The target is IscA, an iron-binding protein of Fe-S cluster assembly from Paenibacillus. The sequence used here may represent a single domain.

Target sequence: MKISDSAKVFIENIMKDNEGKILRISQTSSGCCDPNVNLALDDAKIEDHIQTINDIQVVIEPERVTILNNIILDLDEGNLVILNEGSSCC

The binder is an antibody Fv with heavy (HC) and light (LC) chains, each numbered sequentially. Residues without a chain label belong to the target.

Starting design: VH: EVQLVQSGAEVKKPGSSVKVSCKASGGAFRSYVTSWVRQAPGQGLEWMGGIIPILGFANYAQKFQGRVTITADESTSTAYMELSSLRSEDTAVYYCARGPVEEPLLASWGQGTLVTVSS VL: NFMLTQPHSVSESPGKTVTISCTRSSGDIAKPGVYWYQQRPGSAPTTVIYRGDKRPSGVPDRFSGSIDSSSNSASLTISGLKTEDEADYYCQSASDSGTKLVFGGGTKLTVL

Predicted starting complex, target first:
């Protein structure tokens, strides 16, 4: 998984007012055209395995999901978007 | 341009709750900030909170923390604001407004929902 | 937390110019900037200035905005006043992170 520099700046700004938050990324089974992940800005849990991606604290669920290797979190025209580099579904 | 259409006026008793909806039509929903702003009769605008649906993240003004819950349903492109423990001073017009995530602009506004709290 | 202070009311004759001030109590008014809204009676607000000095499409060029960092204030200036400009005007800014919004108290503009 990658986080663009512009998405990083946006997320860091949110975290300034919301100490203790992490970016939680979970696998979903929805739609073939959409990335199959959900995002949440969430409190860390004791059992979380926190990792750092482009200086952002991230928790991935389930912990060893390889599908996120192709996912990019980016800003597009001022909007946060989830891109999939390897997907041409639909 | 997006249109924001809010639910109709409500009359509530003190101590109850109200939930106002805001449906976005035309364009993306999940990637924008939807804010809630209220205006008591003859008074100014007061920001209550907002949500970024793609992050599942809601943020609230300190004054409303604990009484307001802001949620979003991406499948219907609808944001909700629920205000609990209503008092007479909560009588106001409640607006939803939408803007980009990268600046604090409220670019589009709903028509407003009058909530009257009377005993 | 911070406050934005506006004059309660201003008035001026058609064709003249008014300036509505907006002073930030703490933190830098230039960050994250200032946004101005017009509200006519019975209507939702609409944006007339964003980022301190920018006009959305459709807003007349007689509306202008400025930032004065030395006084930590913003100004909305309306030249060539028309009776249709009679409305309430709100300035708005945000916390340093941009995630919590604050409105000024509003200014009633009367055109007489």
């Amino acid at each position: 998984m990658k986080i663009s520099d512009s998405a990083k700046v946006f997320i860091e700004n949110i975290m300034k007012d919301n100490e203790g938050k992490i970016l939680r990324i979970s696998q979903t089974s929805s739609g073939c055209c959409d990335p199959n992940v959900n995002l949440a800005l969430d409190d860390a849990k004791i059992e979380d395995h926190i990792q750092t991606i482009n200086d952002i604290q991230v928790v991935i669920e389930p912990e060893r999901v390889t599908i996120l290797n192709n996912i990019i979190l980016d800003l597009d025209e001022g909007n946060l978007v989830i891109l999939n580099e390897g997907s041409s579904c639909c | 341009e997006v249109q924001l259409v809010q639910s109709g006026a409500e009359v509530k008793k003190p101590g109850s709750s109200v939930k106002v909806s805001c449906k976005a039509s035309g364009g993306a929903f999940r990637s924008y900030v939807t804010s809630w702003v209220r205006q008591a009769p003859g008074q100014g605008l007061e920001w209550m909170g907002g949500i970024i649906p793609i992050l599942g993240f809601a943020n609230y003004a300190q004054k409303f923390q604990g009484r307001v819950t802001i949620t979003a349903d991406e499948s219907t492109s609808t944001a909700y604001m629920e205000l609990s423990s209503l008092r007479s001073e909560d009588t106001a017009v409640y607006y939803c407004a939408r803007g980009p995530v990268e600046e604090p602009l409220l670019a589009s506004w709903g028509q407003g929902t009058l909530v009257t709290v009377s005993s | 937390n911070f406050m934005l202070t506006q004059p309660h009311s201003v008035s001026e004759s058609p064709g003249k110019t008014v300036t509505i001030s907006c002073t930030r109590s703490s933190g830098d008014i230039a960050k994250p900037g200032v946004y101005w809204y017009q509200q006519r009676p019975g209507s939702a607000p609409t944006t007339v200035i964003y980022r301190g000095d920018k006009r959305p499409s459709g807003v007349p060029d007689r509306f202008s905005g400025s930032i004065d960092s030395s006084s930590n204030s913003a100004s909305l200036t309306i030249s060539g006043l028309k009776t249709e400009d009679e409305a309430d005007y709100y300035c708005q800014s945000a916390s340093d992170s941009g995630t919590k919004l604050v409105f000024g108290g509003g200014t009633k503009l009367t055109v007489l």

The site combines a helix bearing F10, N13, I14, K16 and D17, strands bearing L39 to L41 and N79 to I82, and the loop residues N18 and G78. In the starting design, CDR-H2 covers the hydrophobic residues, CDR-H1 and CDR-H3 meet around N79, and CDR-L3 faces D17. All structures and outcomes below are model predictions, and none has been tested experimentally. Each variant is compared with the working design, the best ranked up to that point.

## Variant 1: HC S31T

The CDR-H1 substitution HC S31T is predicted to weaken binding. The serine rests against N79, and threonine adds a methyl branch close to the backbone. The variant cannot be placed confidently on the target, so crowding is only a possible explanation. Serine stays.

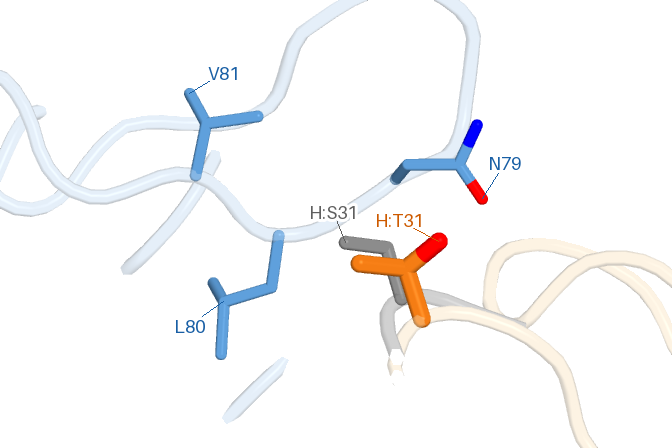
HC S31T beside N79, L80 and V81, with the old side chain gray, the new one orange and target residues blue. Only one of the repeated predictions is pictured each time, with dashes for its possible hydrogen bonds; only those that persist from model to model count as bonds in the text.

## Variant 2: LC K100P

LC K100P is classed as affinity-reducing in the prediction and is dropped. This CDR-L3 lysine only grazes D17, and the variant has no reliable pose, so contacts explain little. Proline restricts the backbone and may disturb the neighboring residues that hydrogen-bond to D17.

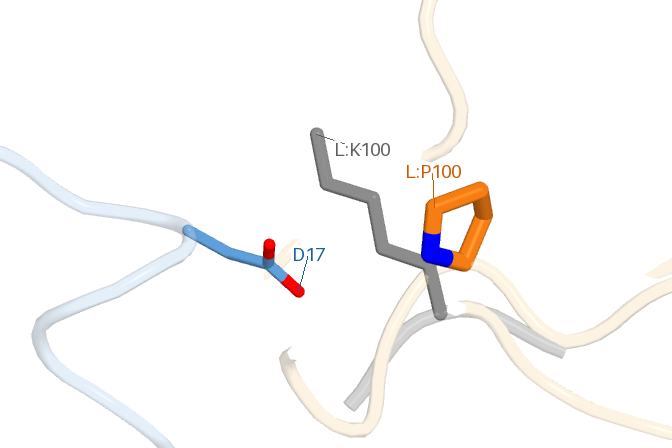
LC K100P near D17, with the variant laid onto the earlier design's pose.

## Variant 3: HC S31Q

Compared with the working design, HC S31Q gives looser predicted binding. No dependable structure shows what replaces the serine's contact with N79. Both a branched and a longer polar residue fare worse, which suggests that serine suits the position because it is small. It is retained.

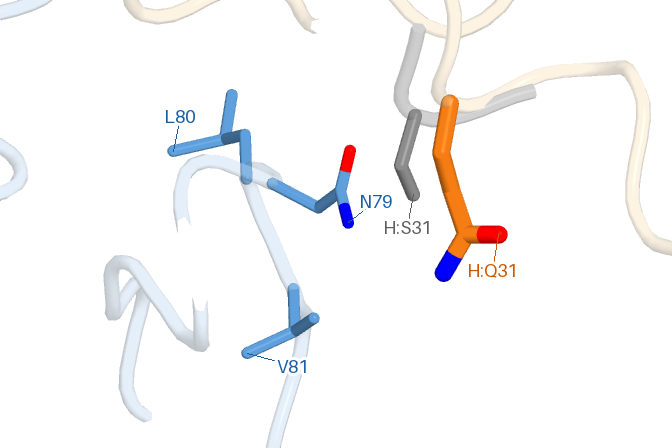
HC S31Q with N79, L80 and V81.

## Variant 4: HC L55F

Once HC L55F is made, the modelled interaction is undermined. This CDR-H2 leucine lies against L39 and L80 while its backbone hydrogen-bonds to that of L41. The variant's pose is uncertain, but a rigid aromatic ring may fit poorly among these aliphatic side chains. Leucine remains.

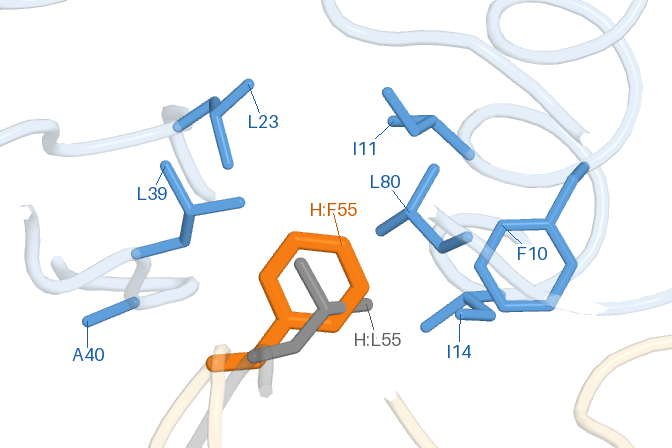
HC L55F among F10, I14, L23, L39 and L80.

## Variant 5: HC F57E and LC T99V

Due to HC F57E and LC T99V, the interaction is expected to weaken, and neither is kept. HC F57 contacts I14, N18 and L41, while LC T99 touches I14 and hydrogen-bonds to D17. Glutamate brings charge to a largely nonpolar patch, and valine removes a hydroxyl. Either could be costly, but the pair yields no trustworthy pose and their effects cannot be separated.

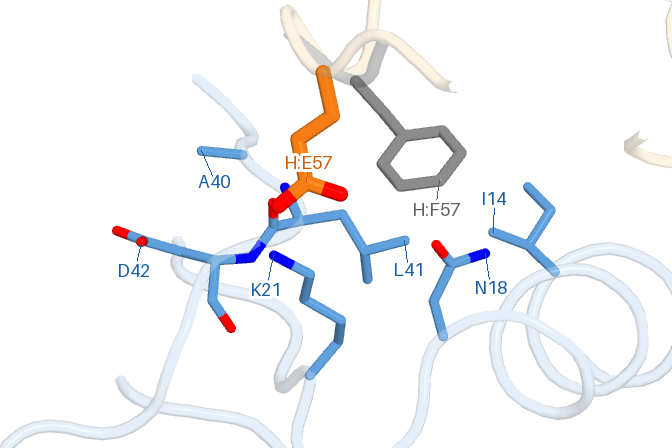
HC F57E near I14, N18, K21 and L41, with the variant laid onto the earlier design's pose.

## Variant 6: HC I54T

With HC I54T, predicted affinity falls, so isoleucine stays. This CDR-H2 residue covers L80 and I82 on a target strand. Threonine keeps the branching but is shorter and more polar, and probably covers that surface less well, although its placement is unresolved.

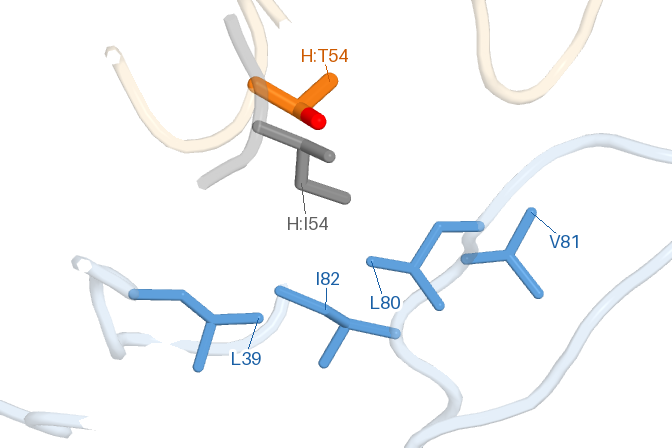
HC I54T near L39, L80, V81 and I82, with the variant laid onto the earlier design's pose.

## Variant 7: LC S97T

The CDR-L3 substitution LC S97T is predicted to strengthen binding. Serine touches N13 and hydrogen-bonds to D17. Threonine preserves both interactions, extends its packing to K16 and D17, and adds a backbone hydrogen bond to N13. Its extra methyl group appears to improve coverage of the helix without sacrificing the hydroxyl. LC T97 enters the working design.

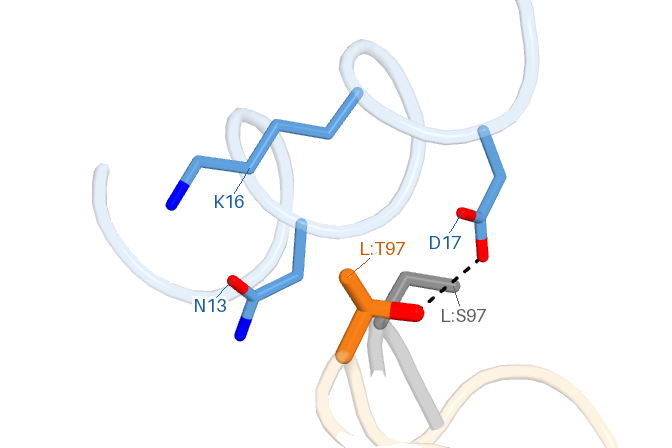
LC S97T beside N13, K16 and D17.

## Variant 8: HC F57L

The prediction classes HC F57L as strongly affinity-reducing. Phenylalanine spans I14, N18 and L41, bridging helix and strand, whereas the leucine variant finds no convincing pose. Since leucine is also nonpolar, the ring's size and flat shape probably matter in addition to its hydrophobicity. Phenylalanine is kept.

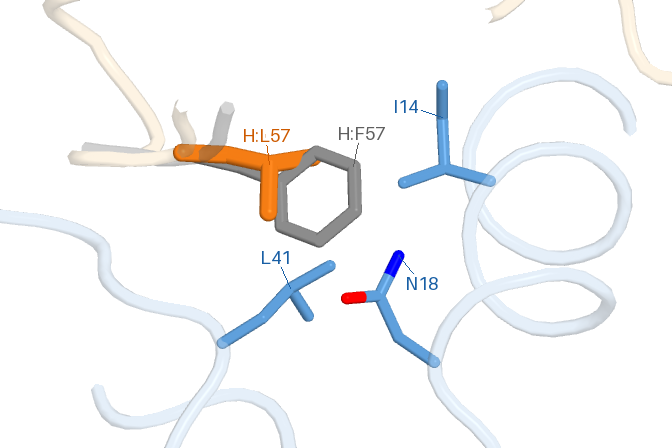
HC F57L with I14, N18 and L41.

## Variant 9: HC E102F

Relative to the working design, HC E102F produces looser computed binding and is set aside. This CDR-H3 glutamate hydrogen-bonds to the backbone of G78 through both its side chain and its own backbone. Phenylalanine still touches G78 but makes neither bond, and HC S31 also loses its bond to the L80 backbone. Nonpolar bulk seems a poor exchange for these polar interactions.

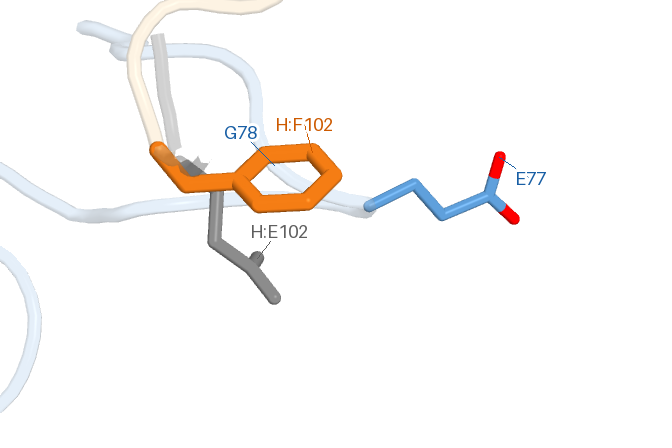
HC E102F beside E77 and G78.

## Variant 10: HC F57V

Once HC F57V is introduced, the predicted interaction is greatly weakened. The new contacts cannot be assigned with confidence, but valine is probably too short to reach across I14, N18 and L41 as the ring does. The working design is unchanged.

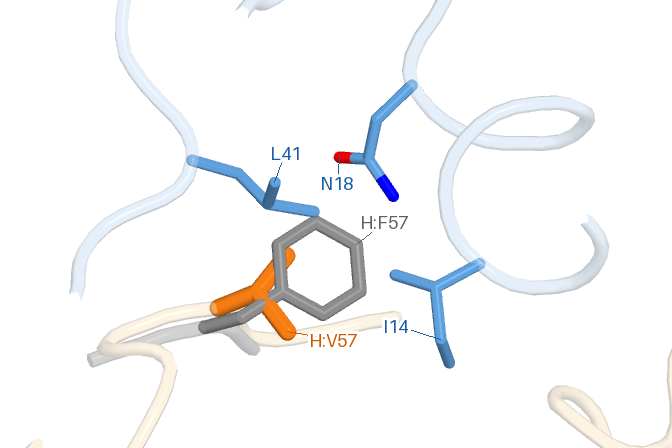
HC F57V with I14, N18 and L41.

## Variant 11: HC Y32K

Due to HC Y32K, the modelled interaction is reinforced. In the working design, this CDR-H1 tyrosine lies against N79 without the hydrogen bond it makes in the starting model. Lysine supplies both packing and a hydrogen bond, perhaps because its flexible chain brings a donor to the amide more easily. Its neighbor HC S31 also gains a main-chain bond with L80. HC K32 is carried forward with LC T97.

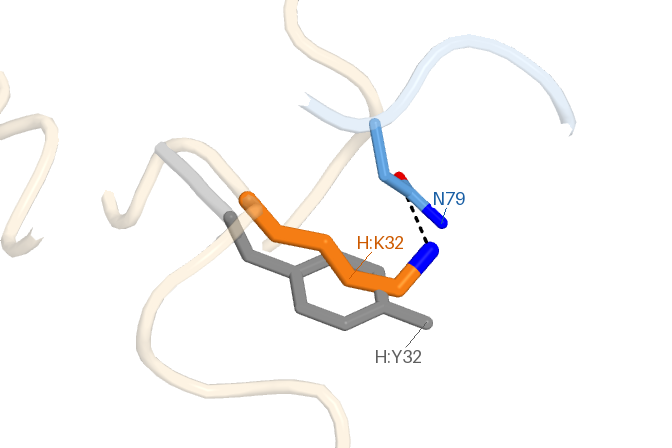
HC Y32K beside N79.

## Variant 12: HC L55V

With HC L55V, computed affinity drops. Valine retains the contact with L39 and the backbone bond with L41, and now packs against L41, but it no longer reaches L80. Leucine's additional carbon seems useful for linking the strands, and it stays.

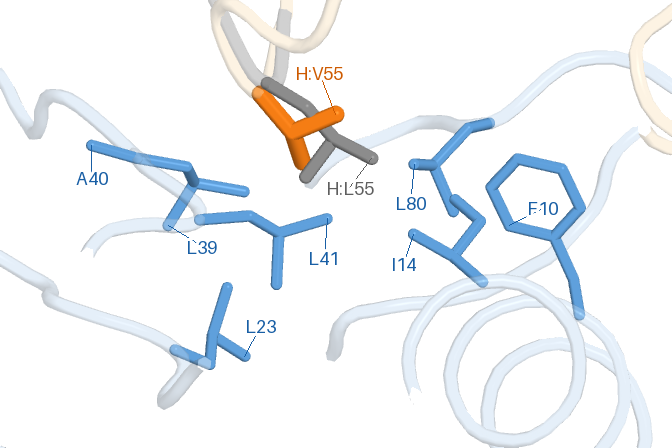
HC L55V among F10, I14, L39, L41 and L80.

## Variant 13: HC K32G and HC P100K

The paired substitutions HC K32G and HC P100K leave predicted binding about as it is. Glycine gives up the hydrogen bond to N79 and scarcely contacts it, and HC S31 loses a bond to the L80 backbone. In CDR-H3, where proline touches only G78, the new lysine lies along E77, G78 and N79 and hydrogen-bonds to the E77 backbone. Gains and losses may cancel. Neither substitution is adopted.

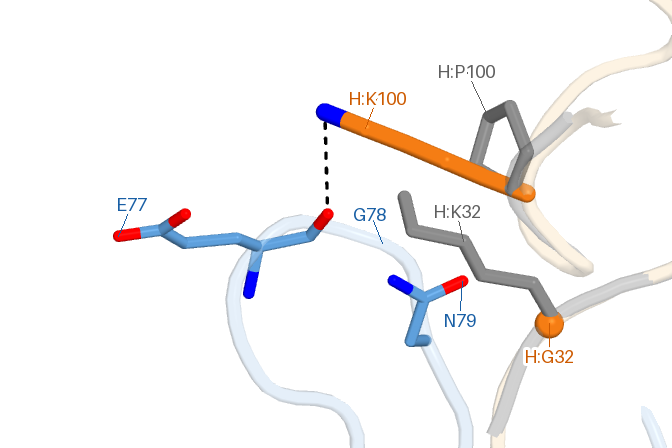
HC P100K and HC K32G with E77, G78 and N79.

## Variant 14: HC K32N and LC T97I

HC K32N with LC T97I is predicted to be strongly affinity-reducing, and the pair is discarded. With no reliable pose, the explanation rests on chemistry. Asparagine may be too short to reproduce the lysine's bond to N79, and isoleucine lacks the hydroxyl that threonine offers D17. How much each contributes is unknown.

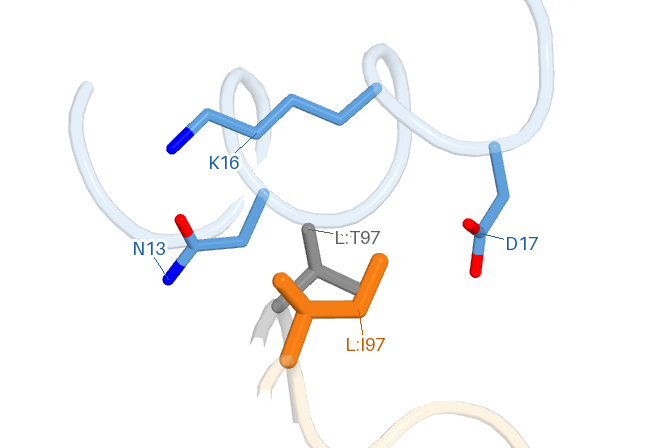
LC T97I beside N13, K16 and D17.

## Variant 15: HC G56D and LC T97H

Compared with the working design, HC G56D and LC T97H together produce tighter predicted binding. The CDR-H2 glycine only brushes L39, whereas aspartate rests on A40. Histidine maintains the packing against N13, K16 and D17 but loses threonine's hydrogen bond to D17. Meanwhile, LC S95 regains its bond to D17, and LC T99 adds packing there.

CDR-L3 thus appears able to redistribute its hold on D17. The improvement cannot be assigned to either substitution alone, and both join the working design.

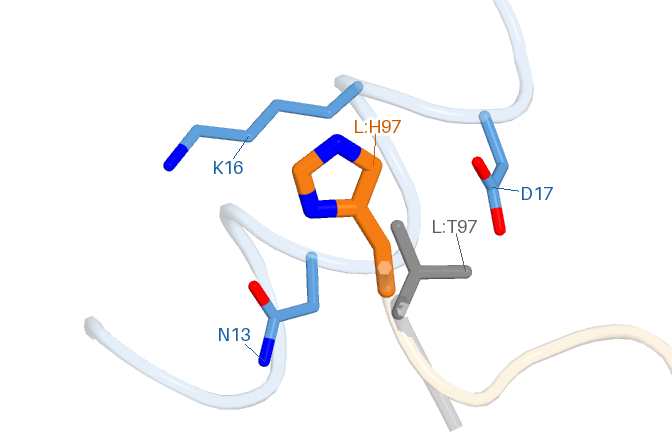
LC T97H beside N13, K16 and D17.

## Variant 16: HC L55M

Once HC L55M is made, the computed interaction weakens. Methionine keeps L80 and reaches I14, but loses L39 and the backbone bond with L41. The longer, unbranched chain may draw the loop away from that strand. Leucine is retained, having also outranked phenylalanine and valine.

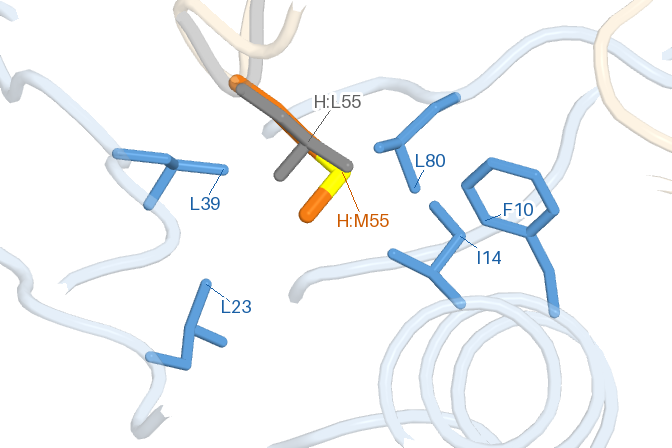
HC L55M among F10, I14, L23, L39 and L80.

## Variant 17: HC F57I

Due to HC F57I, the predicted interaction is undermined. Isoleucine touches N18 and L41 but misses I14. HC I54 gains contact with L39, and HC L55 with F10 and L41, while HC S31 loses its packing on N79 and LC S95 its bond to D17. The interface appears to shift around the smaller residue without making up for the ring, so phenylalanine stays.

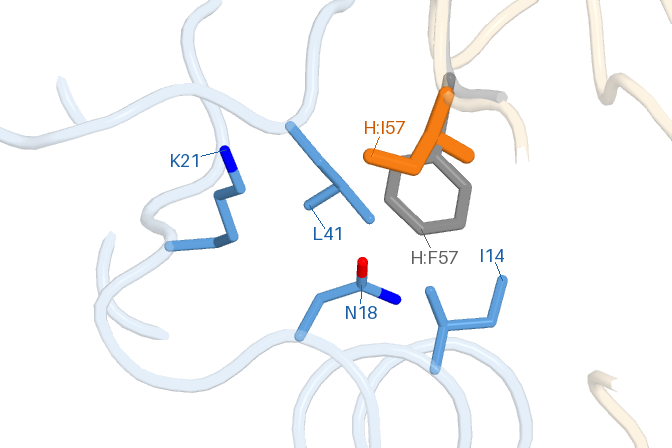
HC F57I with I14, N18, K21 and L41.

## Variant 18: HC S31F and LC T99K

With HC S31F and LC T99K, predicted affinity falls sharply, and neither is kept. HC S31 touches N79 and hydrogen-bonds to the L80 backbone, while LC T99 packs against I14 and D17 and bonds to the latter. Both substitutions replace a small hydroxyl-bearing residue with a large one. Lysine could in principle pair with D17, but crowding at either position may outweigh that. The pose is too uncertain to tell.

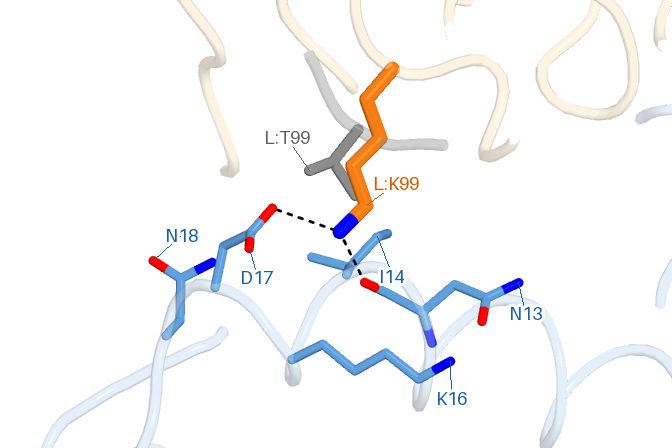
LC T99K near N13, I14, K16, D17 and N18.

## The resulting design

The best design overall is variant 15, which carries HC Y32K, HC G56D and LC S97H relative to the start. It ranks far above the starting design, and its interface is predicted with moderate confidence.

Final design: VH: EVQLVQSGAEVKKPGSSVKVSCKASGGAFRSKVTSWVRQAPGQGLEWMGGIIPILDFANYAQKFQGRVTITADESTSTAYMELSSLRSEDTAVYYCARGPVEEPLLASWGQGTLVTVSS VL: NFMLTQPHSVSESPGKTVTISCTRSSGDIAKPGVYWYQQRPGSAPTTVIYRGDKRPSGVPDRFSGSIDSSSNSASLTISGLKTEDEADYYCQSASDHGTKLVFGGGTKLTVL

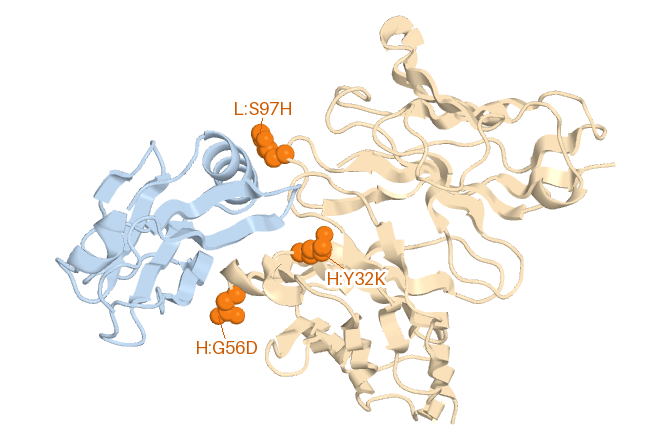
The whole final complex, with the target pale blue, the binder pale orange and side chains that differ from the start as orange spheres.

The predictions favor a closely fitted hydrophobic center in CDR-H2. HC I52 meets F10, HC I54 covers L80 to I82, HC L55 links L39 with L80 while bonding to the L41 backbone, and the ring of HC F57 spans I14, N18 and L41. Shape appears to matter, since even nonpolar replacements at HC 55 and HC 57 rank lower.

Around this center, they favor polar contacts: a small serine at HC 31 against the L80 backbone, lysine at HC 32 bonding to N79, and main-chain bonds from HC V101 and HC E102 to G78. On the helix, the hydroxyls of LC S95 and LC T99 engage D17. LC 97 does better with a polar residue larger than serine, either threonine or, together with aspartate at HC 56, histidine.

The predictions argue against enlarging HC 31, placing a smaller polar residue at HC 54, reshaping HC L55, removing the ring at HC 57, and introducing phenylalanine at HC 102 or proline at LC 100. Replacing LC T99 also looks unfavorable, although that evidence comes only from paired substitutions.